A tyrosine on a strand of the target lay against the second heavy-chain loop of the starting antibody, with glutamates and hydrophobic side chains around it. The target was the sulfurtransferase complex subunit TusB from Thalassotalea, and the binder was an Fv. Every structure and outcome here came from computation, with nothing measured by experiment.

Target: MLHIIRQSPFQQDISHELACLLTSHDEVVLIDDGVYFCQCLHLQLLLDKSKTVYLVQEHAQARGISAAKGTLGITFDELSTLILEANKTLTWQT

Starting design: VH: EVQLQQSGTVLARPGASVKMSCEASGYTFTSYLIHWVKQRPGQGLEWIGAIAPKRGFTSYIQKFKGKAKLTAVTSTTSVYMELSSLTNEDSAVYYCTLDTGSDPRGYWGQGTLVTVSA VL: EIVLTQSPVTLSVTPGDSVSLSCRASRDIGNYLHWFQQTSHESPRLLIKYASQLVSGIPSRFSGSGSGTDFTLSINSVETEDFGMYFCQQGLDDPETFGGGTKLEIK

The predicted pose of the binder on its target:
């Protein structure tokens, strides 16, 4: 499953709820305000459950955020590929 | 047991290309990023980039965009790094490394020495 | 990018001495600082993660402290196998960066 995180952990911290749902076969992509997870201590909870965590480079750059340890910055084209190839998606937004 | 086995020493001419390998075993290959690090003799460590083997997505530090190319082959659980347009500045040991569990950069390959000389 | 400055560049000691190595970050990185040892042309080995957490299998004479911008690796009673290079590394921001290293050598 692909988890799409659009909301900031500092607005509403969903780390524990998400960590309960994640399996080692799941993927996570941080988009929009979700890129603020790179500055959240609780990012490690997600990385412990899923080792494949992406973030959209342009959204991070717009916010002055770089990819955190264990995450990989991706392009809009790569995001599109990720969404189109996913069997199931779950979007986390406010 | 997690192992990263790297290919052997390369001696190359300026302007050539070199392709080195990192064969992974002892874990689920597609679940973890593989990172590459450069170390010039007597100098510190420099991160090059990473690959997500499941999708083949890559990220590079700006300095290595166009210089390094990472690819993955799932059937052999291997990652490759190709360095192009070699110069003396490319002479270094190159490591592949990964994070497992809670240990950041907990496993390293043995390194591949690249020597570029006329 | 985040610059990590290690000091001293070289530290000469006798086995049995206790030492401290410094790593300073160019901005606040919380506890996202890791320490590595590299001996005898071997691959780097992780010693301390998240500033202060000792990695399983690493001798208890190694310890880490600090947060924010100032970090310290301490070695209580240096043993002959400890001589080599020590690097700090930040994992908060891309690009991940390493310090220039501290060489621990026998006096």
């Amino acid at each position: 499953m692909l988890h799409i995180i659009r909301q900031s952990p500092f607005q509403q911290d969903i780390s524990h709820e998400l960590a309960c749902l994640l399996t080692s076969h799941d993927e996570v992509v941080l988009i929009d305000d979700g890129v603020y997870f790179c500055q959240c201590l609780h990012l490690q909870l997600l990385l412990d459950k899923s080792k494949t965590v992406y973030l959209v480079q342009e959204h991070a750059q717009a916010r002055g955020i770089s990819a955190a340890k264990g995450t990989l910055g991706i392009t809009f084209d790569e995001l599109s590929t990720l969404i189109l190839e996913a069997n199931k998606t779950l979007t986390w937004q406010t | 047991e997690v192992q990263l086995q790297q290919s052997g020493t390369v001696l190359a001419r300026p302007g050539a290309s070199v392709k080195m390998s990192c064969e992974a075993s002892g874990y689920t290959f597609t679940s973890y990023l593989i990172h590459w690090v450069k170390q010039r003799p007597g100098q510190g460590l420099e991160w090059i980039g990473a690959i997500a083997p499941k999708r083949g997505f890559t990220s590079y530090i700006q300095k290595f965009k166009g210089k390094a190319k990472l690819t993955a082959v799932t059937s052999t659980t291997s990652v490759y790094m190709e360095l192009s347009s070699l110069t003396n500045e490319d002479s270094a040991v190159y490591y592949c490394t990964l994070d497992t569990g809670s240990d950041p950069r907990g496993y390293w390959g043995q390194g591949t020495l690249v020597t570029v000389s006329a | 990018e985040i610059v990590l400055t290690q000091s001293p560049v070289t530290l000469s000691v006798t086995p049995g001495d206790s030492v401290s190595l410094s790593c300073r970050a160019s901005r606040d990185i919380g506890n996202y600082l890791h320490w590595f040892q590299q001996t005898s042309h071997e691959s780097p080995r992780l010693l301390i993660k998240y500033a202060s957490q000792l990695v399983s299998g690493i001798p208890s004479r190694f310890s880490g402290s600090g947060s924010g911008t100032d970090f310290t690796l301490s070695i209580n009673s240096v043993e002959t196998e400890d001589f080599g290079m020590y690097f700090c590394q930040q994992g908060l921001d891309d690009p991940e960066t390493f310090g220039g290293g501290t060489k621990l050598e026998i006096k």

Binder residues are marked HC (heavy chain) or LC (light chain), and unmarked residues belong to the target. Numbering is sequential along each chain.

At the start, CDR-H2 covered that tyrosine, Tyr54, and formed salt bridges with Glu27 and Glu85, while CDR-L3 ran along the loop from Ser66 to Lys69. Each round mutated the best design so far, called the template.

## Round 1

Owing to HC Phe57Ile and LC Leu92Arg, the complex was predicted to weaken sharply. HC Phe57 had rested against Tyr54, Ile74, Glu78 and Leu82, while LC Leu92 only grazed the Lys69 loop. The variant could not be placed reliably, but losing a broad ring and adding positive charge near a lysine were both plausible costs.

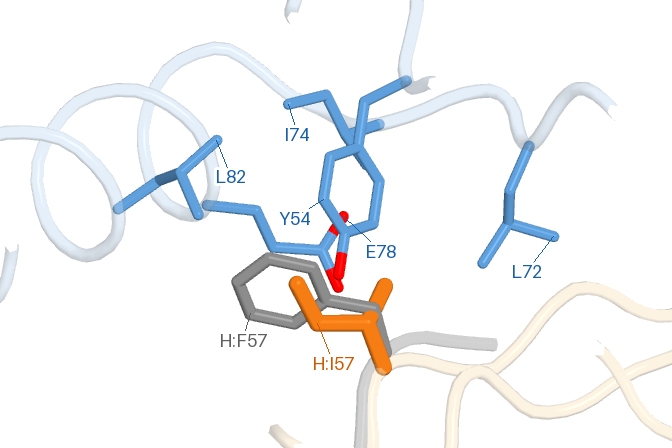
HC Phe57Ile near Tyr54, Ile74, Glu78 and Leu82, with the old side chain gray, the new one orange and target residues blue. The close-ups each come from a single predicted structure, whose polar contacts are dashed; some don't hold up in repeat predictions, and the text doesn't count them.

## Round 2

For the variant with HC Thr30Val, HC Tyr32Trp, HC Leu33Gly and LC Tyr50Phe, predicted affinity fell steeply. Its binding mode was uncertain. Glycine removed the side chain that had met Thr71 and Leu72, tryptophan enlarged the ring beside Lys51, and phenylalanine lacked a hydroxyl to bond with Gln44.

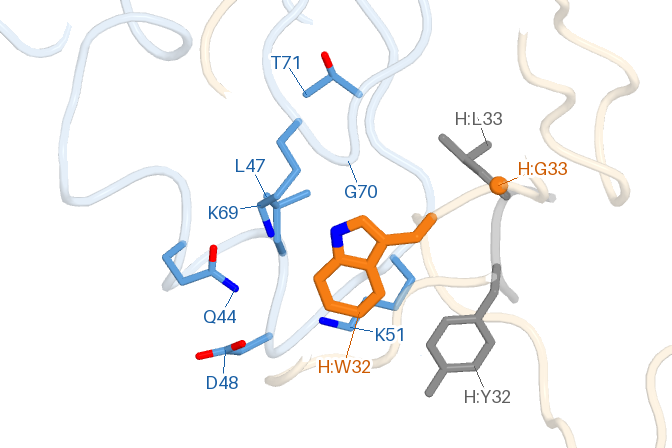
HC Tyr32Trp and HC Leu33Gly, overlaid on the earlier pose, near Lys51 and Thr71.

## Round 3

Against the target, the variant with HC Ala52Asn, LC Tyr50Ala, LC Gly91Leu and LC Asp94Thr performed worse than the template in the prediction. No dependable pose emerged. Larger side chains may have crowded HC Ala52's place against Tyr54 or LC Gly91's backbone bond to Lys69.

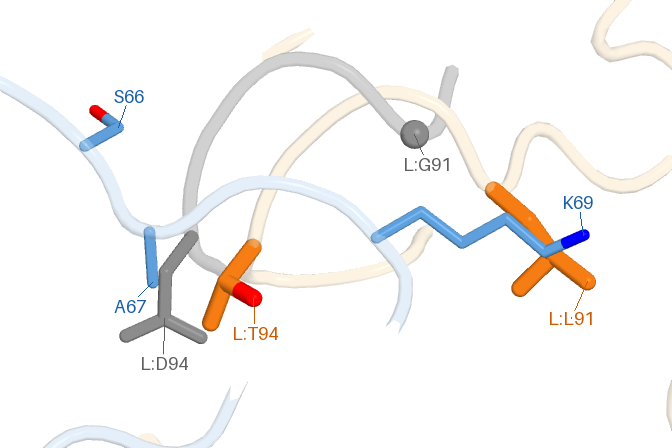
LC Asp94Thr and LC Gly91Leu beside Ser66, Ala67 and Lys69.

## Round 4

Against the template, HC Leu33Tyr, HC Lys54Arg, HC Phe57Leu and LC Asn31Lys likely lost heavily on predicted binding. The heavy-chain mutations altered contacts with Leu72, Glu27 and Tyr54 all at once. Arginine could in principle have kept the Glu27 salt bridge, but the model was too uncertain to tell.

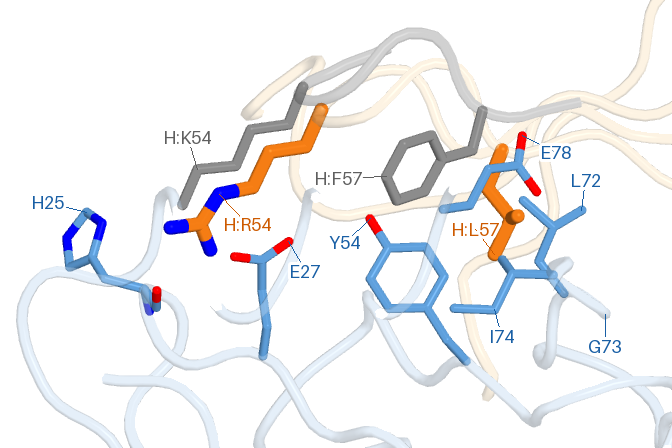
HC Phe57Leu and HC Lys54Arg, overlaid on the earlier pose, near Glu27, Tyr54 and Ile74.

## Round 5

With LC Asp93Leu and LC Asp94Val, the modelled complex strengthened greatly, and this became the template. LC Leu93 still lay against Ser66, and LC Val94 kept the backbone pairing with Ala67 while giving up the hydrogen bond to Ser66. LC Leu92 now paired with the Lys69 backbone, although hydrogen bonds from HC Gly101 to Lys51 and LC Tyr50 to Gln44 disappeared. Replacing adjacent carboxylates probably made this stretch cheaper to bury.

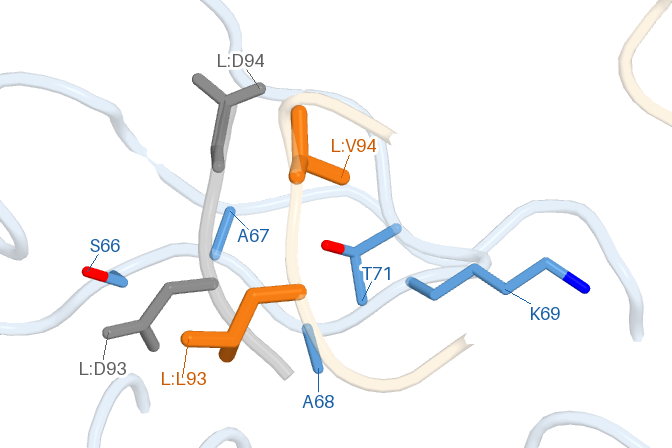
LC Asp93Leu and LC Asp94Val along Ser66, Ala67 and Lys69.

## Round 6

For HC Thr28Asn, computed affinity stayed about level, and the mutation was not kept. Both side chains merely brushed His25, as might be expected of an exchange between small polar residues at the rim.

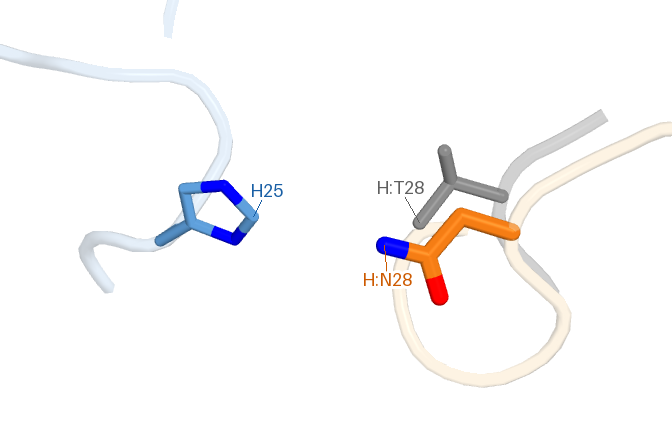
HC Thr28Asn beside His25.

## Round 7

The variant with HC Ala52Leu, HC Asp99Asn, LC Gly91Asn and LC Leu93Phe performed far worse than the template in the model. Its position on the target was unresolved. Asparagine removed the charge behind HC Asp99's salt bridge with Lys69, and leucine may have been too large against Tyr54.

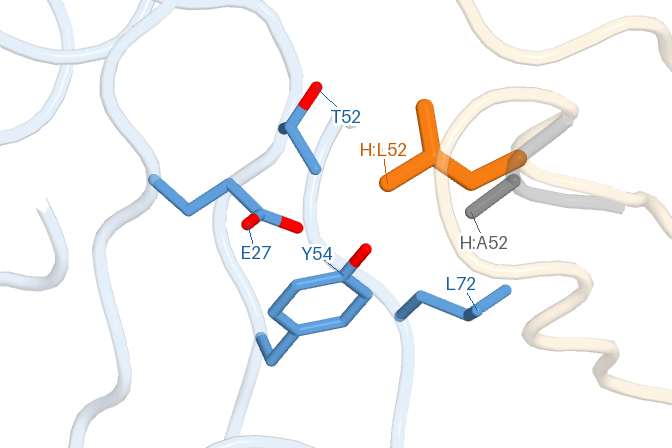
HC Ala52Leu, overlaid on the earlier pose, near Thr52, Tyr54 and Leu72.

## Round 8

HC Phe57Tyr and LC Leu93Tyr likely lost to the template by a wide margin on predicted binding. No trustworthy pose was found. One tyrosine would have brought a hydroxyl toward the largely hydrophobic patch around Ile74 and Leu82, and the other added bulk beside Ser66. Either could have been responsible.

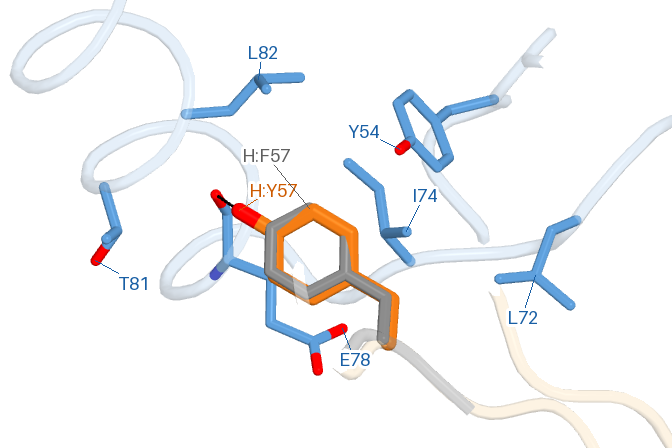
HC Phe57Tyr near Tyr54, Ile74, Glu78 and Leu82.

## Round 9

Owing to HC Arg55Asp and LC Gly91Tyr, the predicted complex weakened severely. HC Arg55 had formed salt bridges with Glu27 and Glu85, which an aspartate would be expected to repel. The tyrosine also added a ring close to Lys69, and without a reliable structure the effects could not be separated.

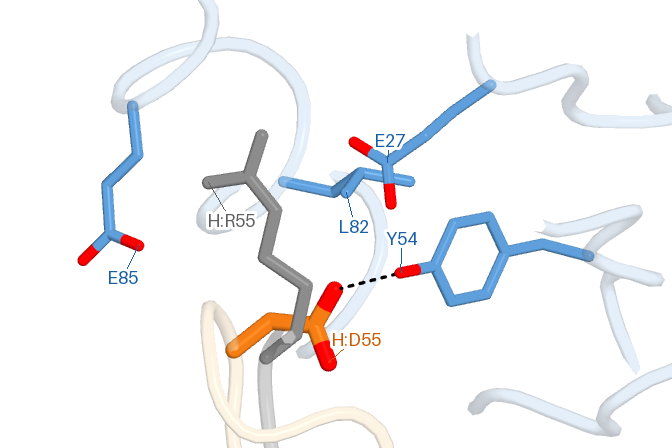
HC Arg55Asp with Glu27, Tyr54, Leu82 and Glu85.

## Round 10

For the variant with HC Arg55His, HC Thr100Tyr, LC Val94Glu and LC Pro95Gln, predicted affinity rose, and all four were carried forward. HC His55 exchanged the salt bridges for hydrogen bonds to the same glutamates, stayed against Leu82 and added contact with Tyr54. Its polar ring seemed suited to that mixed surface.

LC Glu94 kept the Ala67 pairing, reached Thr71 and Leu72, and bonded to the Gly73 backbone. LC Glu96 gained a salt bridge with Lys69. HC Tyr100 and LC Gln95 made no consistent target contact, and no single mutation could be credited.

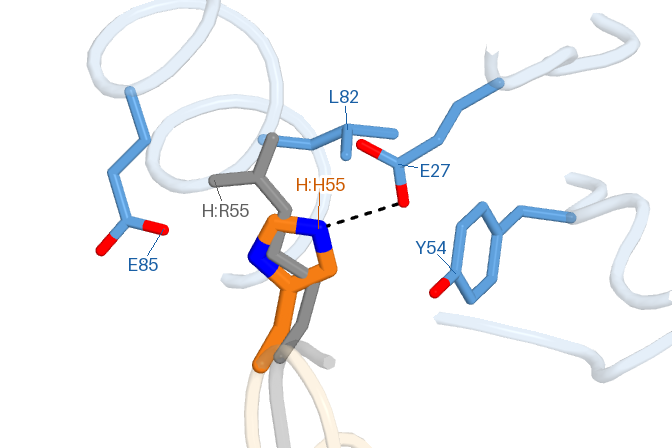
HC Arg55His with Glu27, Tyr54, Leu82 and Glu85.

## Round 11

Against the target, the HC Gly101Pro variant was computed to perform better, and it became the template. The glycine had made no lasting contact, whereas proline settled against Leu47 and Gly70, and HC Ser31 now met Lys51. The ring probably supplied nonpolar surface while stiffening CDR-H3.

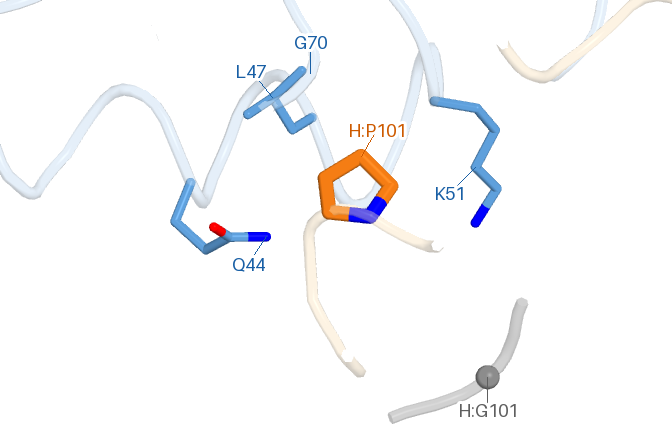
HC Gly101Pro near Leu47 and Gly70, with the old binder overlaid on the new pose.

## Round 12

Against the template, LC Glu94Arg likely lost badly on predicted binding. Arginine preserved the Ala67 pairing and touched Leu72, but no longer met Thr71. That small difference hardly explained the drop, though a long, positive side chain may have been unwelcome near Lys69.

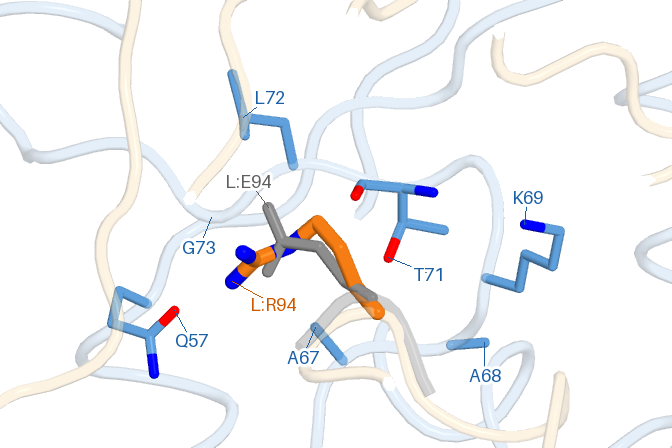
LC Glu94Arg with Ala67, Lys69, Thr71 and Leu72.

## Round 13

With HC Phe57Leu, HC Pro101Leu, HC Ser102Thr and LC Leu93Phe, the modelled complex weakened greatly. HC Leu57 kept most of the ring's partners except Thr81, and LC Phe93 stayed on Ser66. HC Leu101 lost the contacts with Leu47 and Gly70, and HC Thr102 made none consistently. HC Ser31 also left Lys51 and Thr52, and HC His55 left Tyr54. The heavy chain seemed to have loosened, despite small light-chain gains at Gly73 and Lys69.

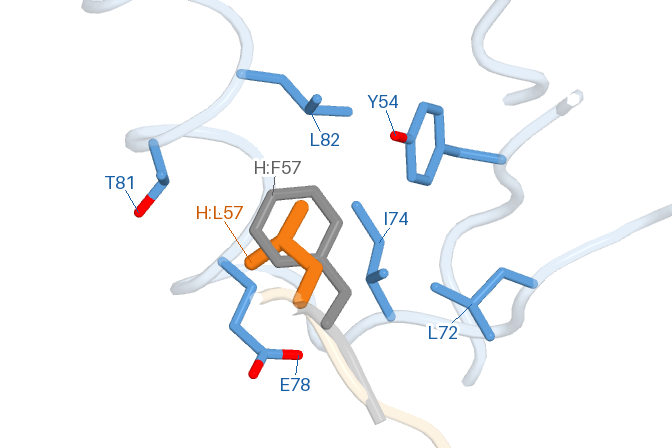
HC Phe57Leu with Tyr54, Ile74, Thr81 and Leu82.

## Round 14

For HC His55Asn with HC Phe57Tyr, computed affinity fell far below the template's. The pose was unreliable. Asparagine could still donate hydrogen bonds but had no ring to lay against Tyr54 and Leu82, while tyrosine again added a hydroxyl near the hydrophobic patch.

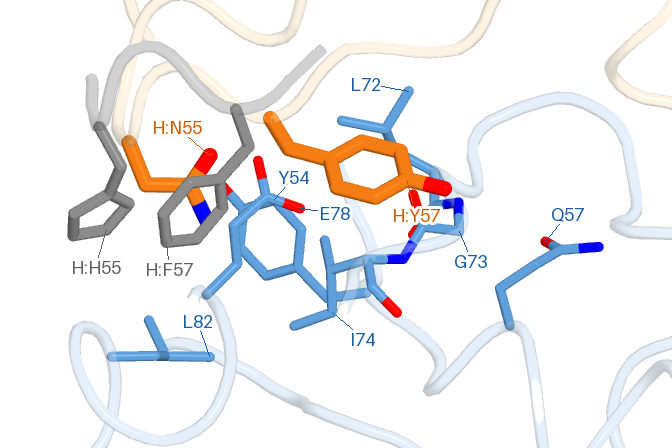
HC His55Asn and HC Phe57Tyr, overlaid on the earlier pose, near Tyr54, Ile74 and Leu82.

## Round 15

The variant with HC Leu33Tyr, HC His55Phe, HC Phe57His and LC Leu93Glu was predicted to perform far worse than the template. It found no convincing placement. Swapping the CDR-H2 rings plausibly mismatched both, since phenylalanine could not hydrogen-bond to the glutamates and histidine brought polarity to Ile74 and Leu82. Bulk near Leu72 or charge beside Ser66 may also have contributed.

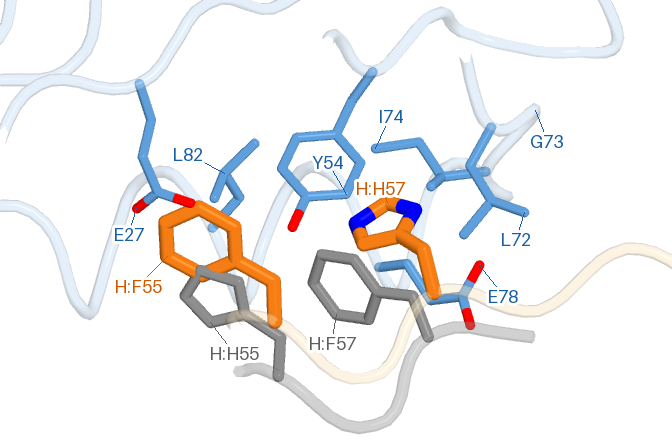
HC His55Phe and HC Phe57His, overlaid on the earlier pose, near Glu27, Tyr54 and Leu82.

## Round 16

LC Tyr32Lys and LC Glu94Val likely won on predicted binding, and both entered the template. The tyrosine had only skimmed Leu41, and the lysine made no regular contact. LC Val94 held Ala67 and Thr71 but let go of Leu72. The visible gains were in CDR-H3, where HC Pro101 met Lys69 and HC Ser102 hydrogen-bonded to Gln44 and Asp48, suggesting an indirect benefit from one or both mutations.

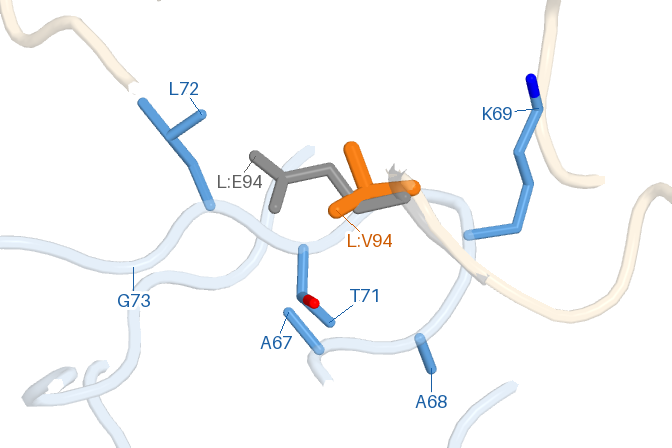
LC Glu94Val with Ala67, Thr71 and Leu72.

## Round 17

With HC Ser102Tyr and LC Leu93Ile, the predicted complex held about as well as before, and the template was retained. Tyrosine traded the serine's hydrogen bonds for contact with Gln44 and Leu47, apparently a fair exchange. Isoleucine stayed against Ser66, while LC Val94 slipped off Thr71.

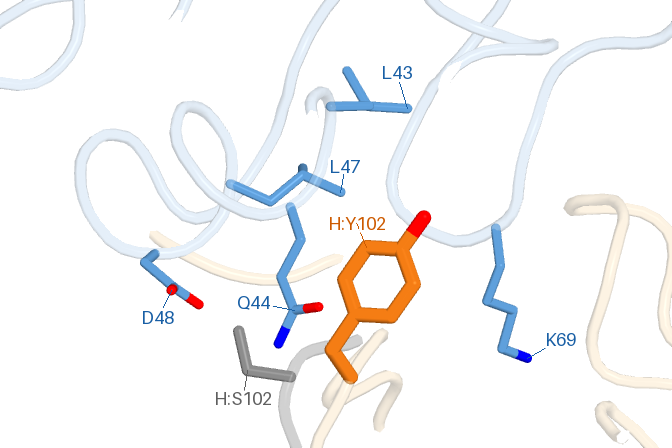
HC Ser102Tyr with Gln44, Leu47 and Asp48.

## Round 18

For HC Ser102Gly with LC Leu92Pro, predicted affinity fell sharply. No credible pose remained. Glycine removed the hydroxyl available to Gln44 and Asp48, and proline, lacking an amide hydrogen and restricting the backbone, may have disrupted the pairing with Lys69.

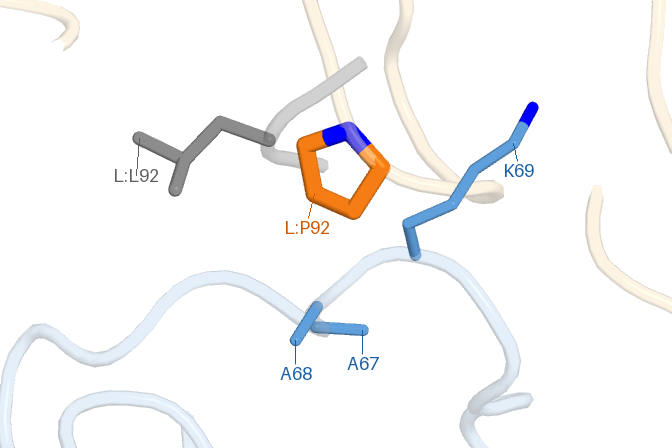
LC Leu92Pro, overlaid on the earlier pose, beside Ala67, Ala68 and Lys69.

## What the target wanted

The best design came from round 16, with a confidently modelled interface and far better predicted binding than the start. It carried HC Arg55His, Thr100Tyr and Gly101Pro, and LC Tyr32Lys, Asp93Leu, Asp94Val and Pro95Gln.

Final design: VH: EVQLQQSGTVLARPGASVKMSCEASGYTFTSYLIHWVKQRPGQGLEWIGAIAPKHGFTSYIQKFKGKAKLTAVTSTTSVYMELSSLTNEDSAVYYCTLDYPSDPRGYWGQGTLVTVSA VL: EIVLTQSPVTLSVTPGDSVSLSCRASRDIGNKLHWFQQTSHESPRLLIKYASQLVSGIPSRFSGSGSGTDFTLSINSVETEDFGMYFCQQGLLVQETFGGGTKLEIK

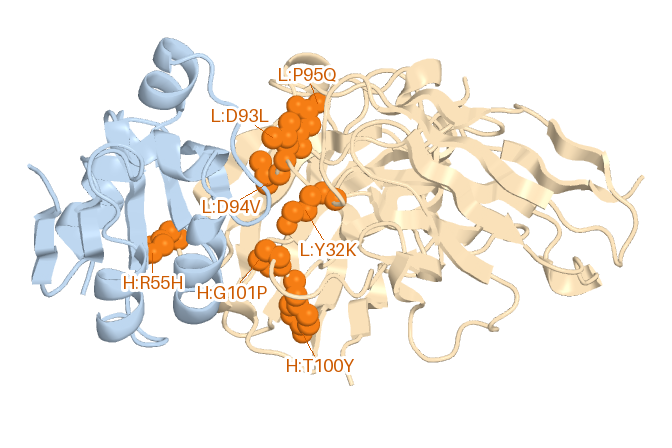
The final complex, with the target pale blue, the binder pale orange and side chains that differ from the start as orange spheres.

Around Tyr54, the predictions favored small HC Ala52, nonpolar aromatic HC Phe57, and hydrogen-bond donors for the glutamates in HC Lys54 and HC His55. Nearby, HC Tyr32 covered Lys51 and HC Leu33 covered Leu72. Along the Ser66 to Lys69 loop, they favored backbone pairing through LC Leu92 and LC Val94, an aliphatic residue at LC 93, and acidic partners for Lys69 in HC Asp99 and LC Glu96. In CDR-H3 they favored proline at HC 101, the only gain traced to a single mutation, with serine or tyrosine at HC 102.

The clearest thing to avoid was arginine at LC 94. Replacing HC Phe57 or HC Leu33, enlarging HC Ala52 or LC Gly91, and putting an acid at HC 55 or proline at LC 92 also accompanied predicted losses, though always alongside other mutations.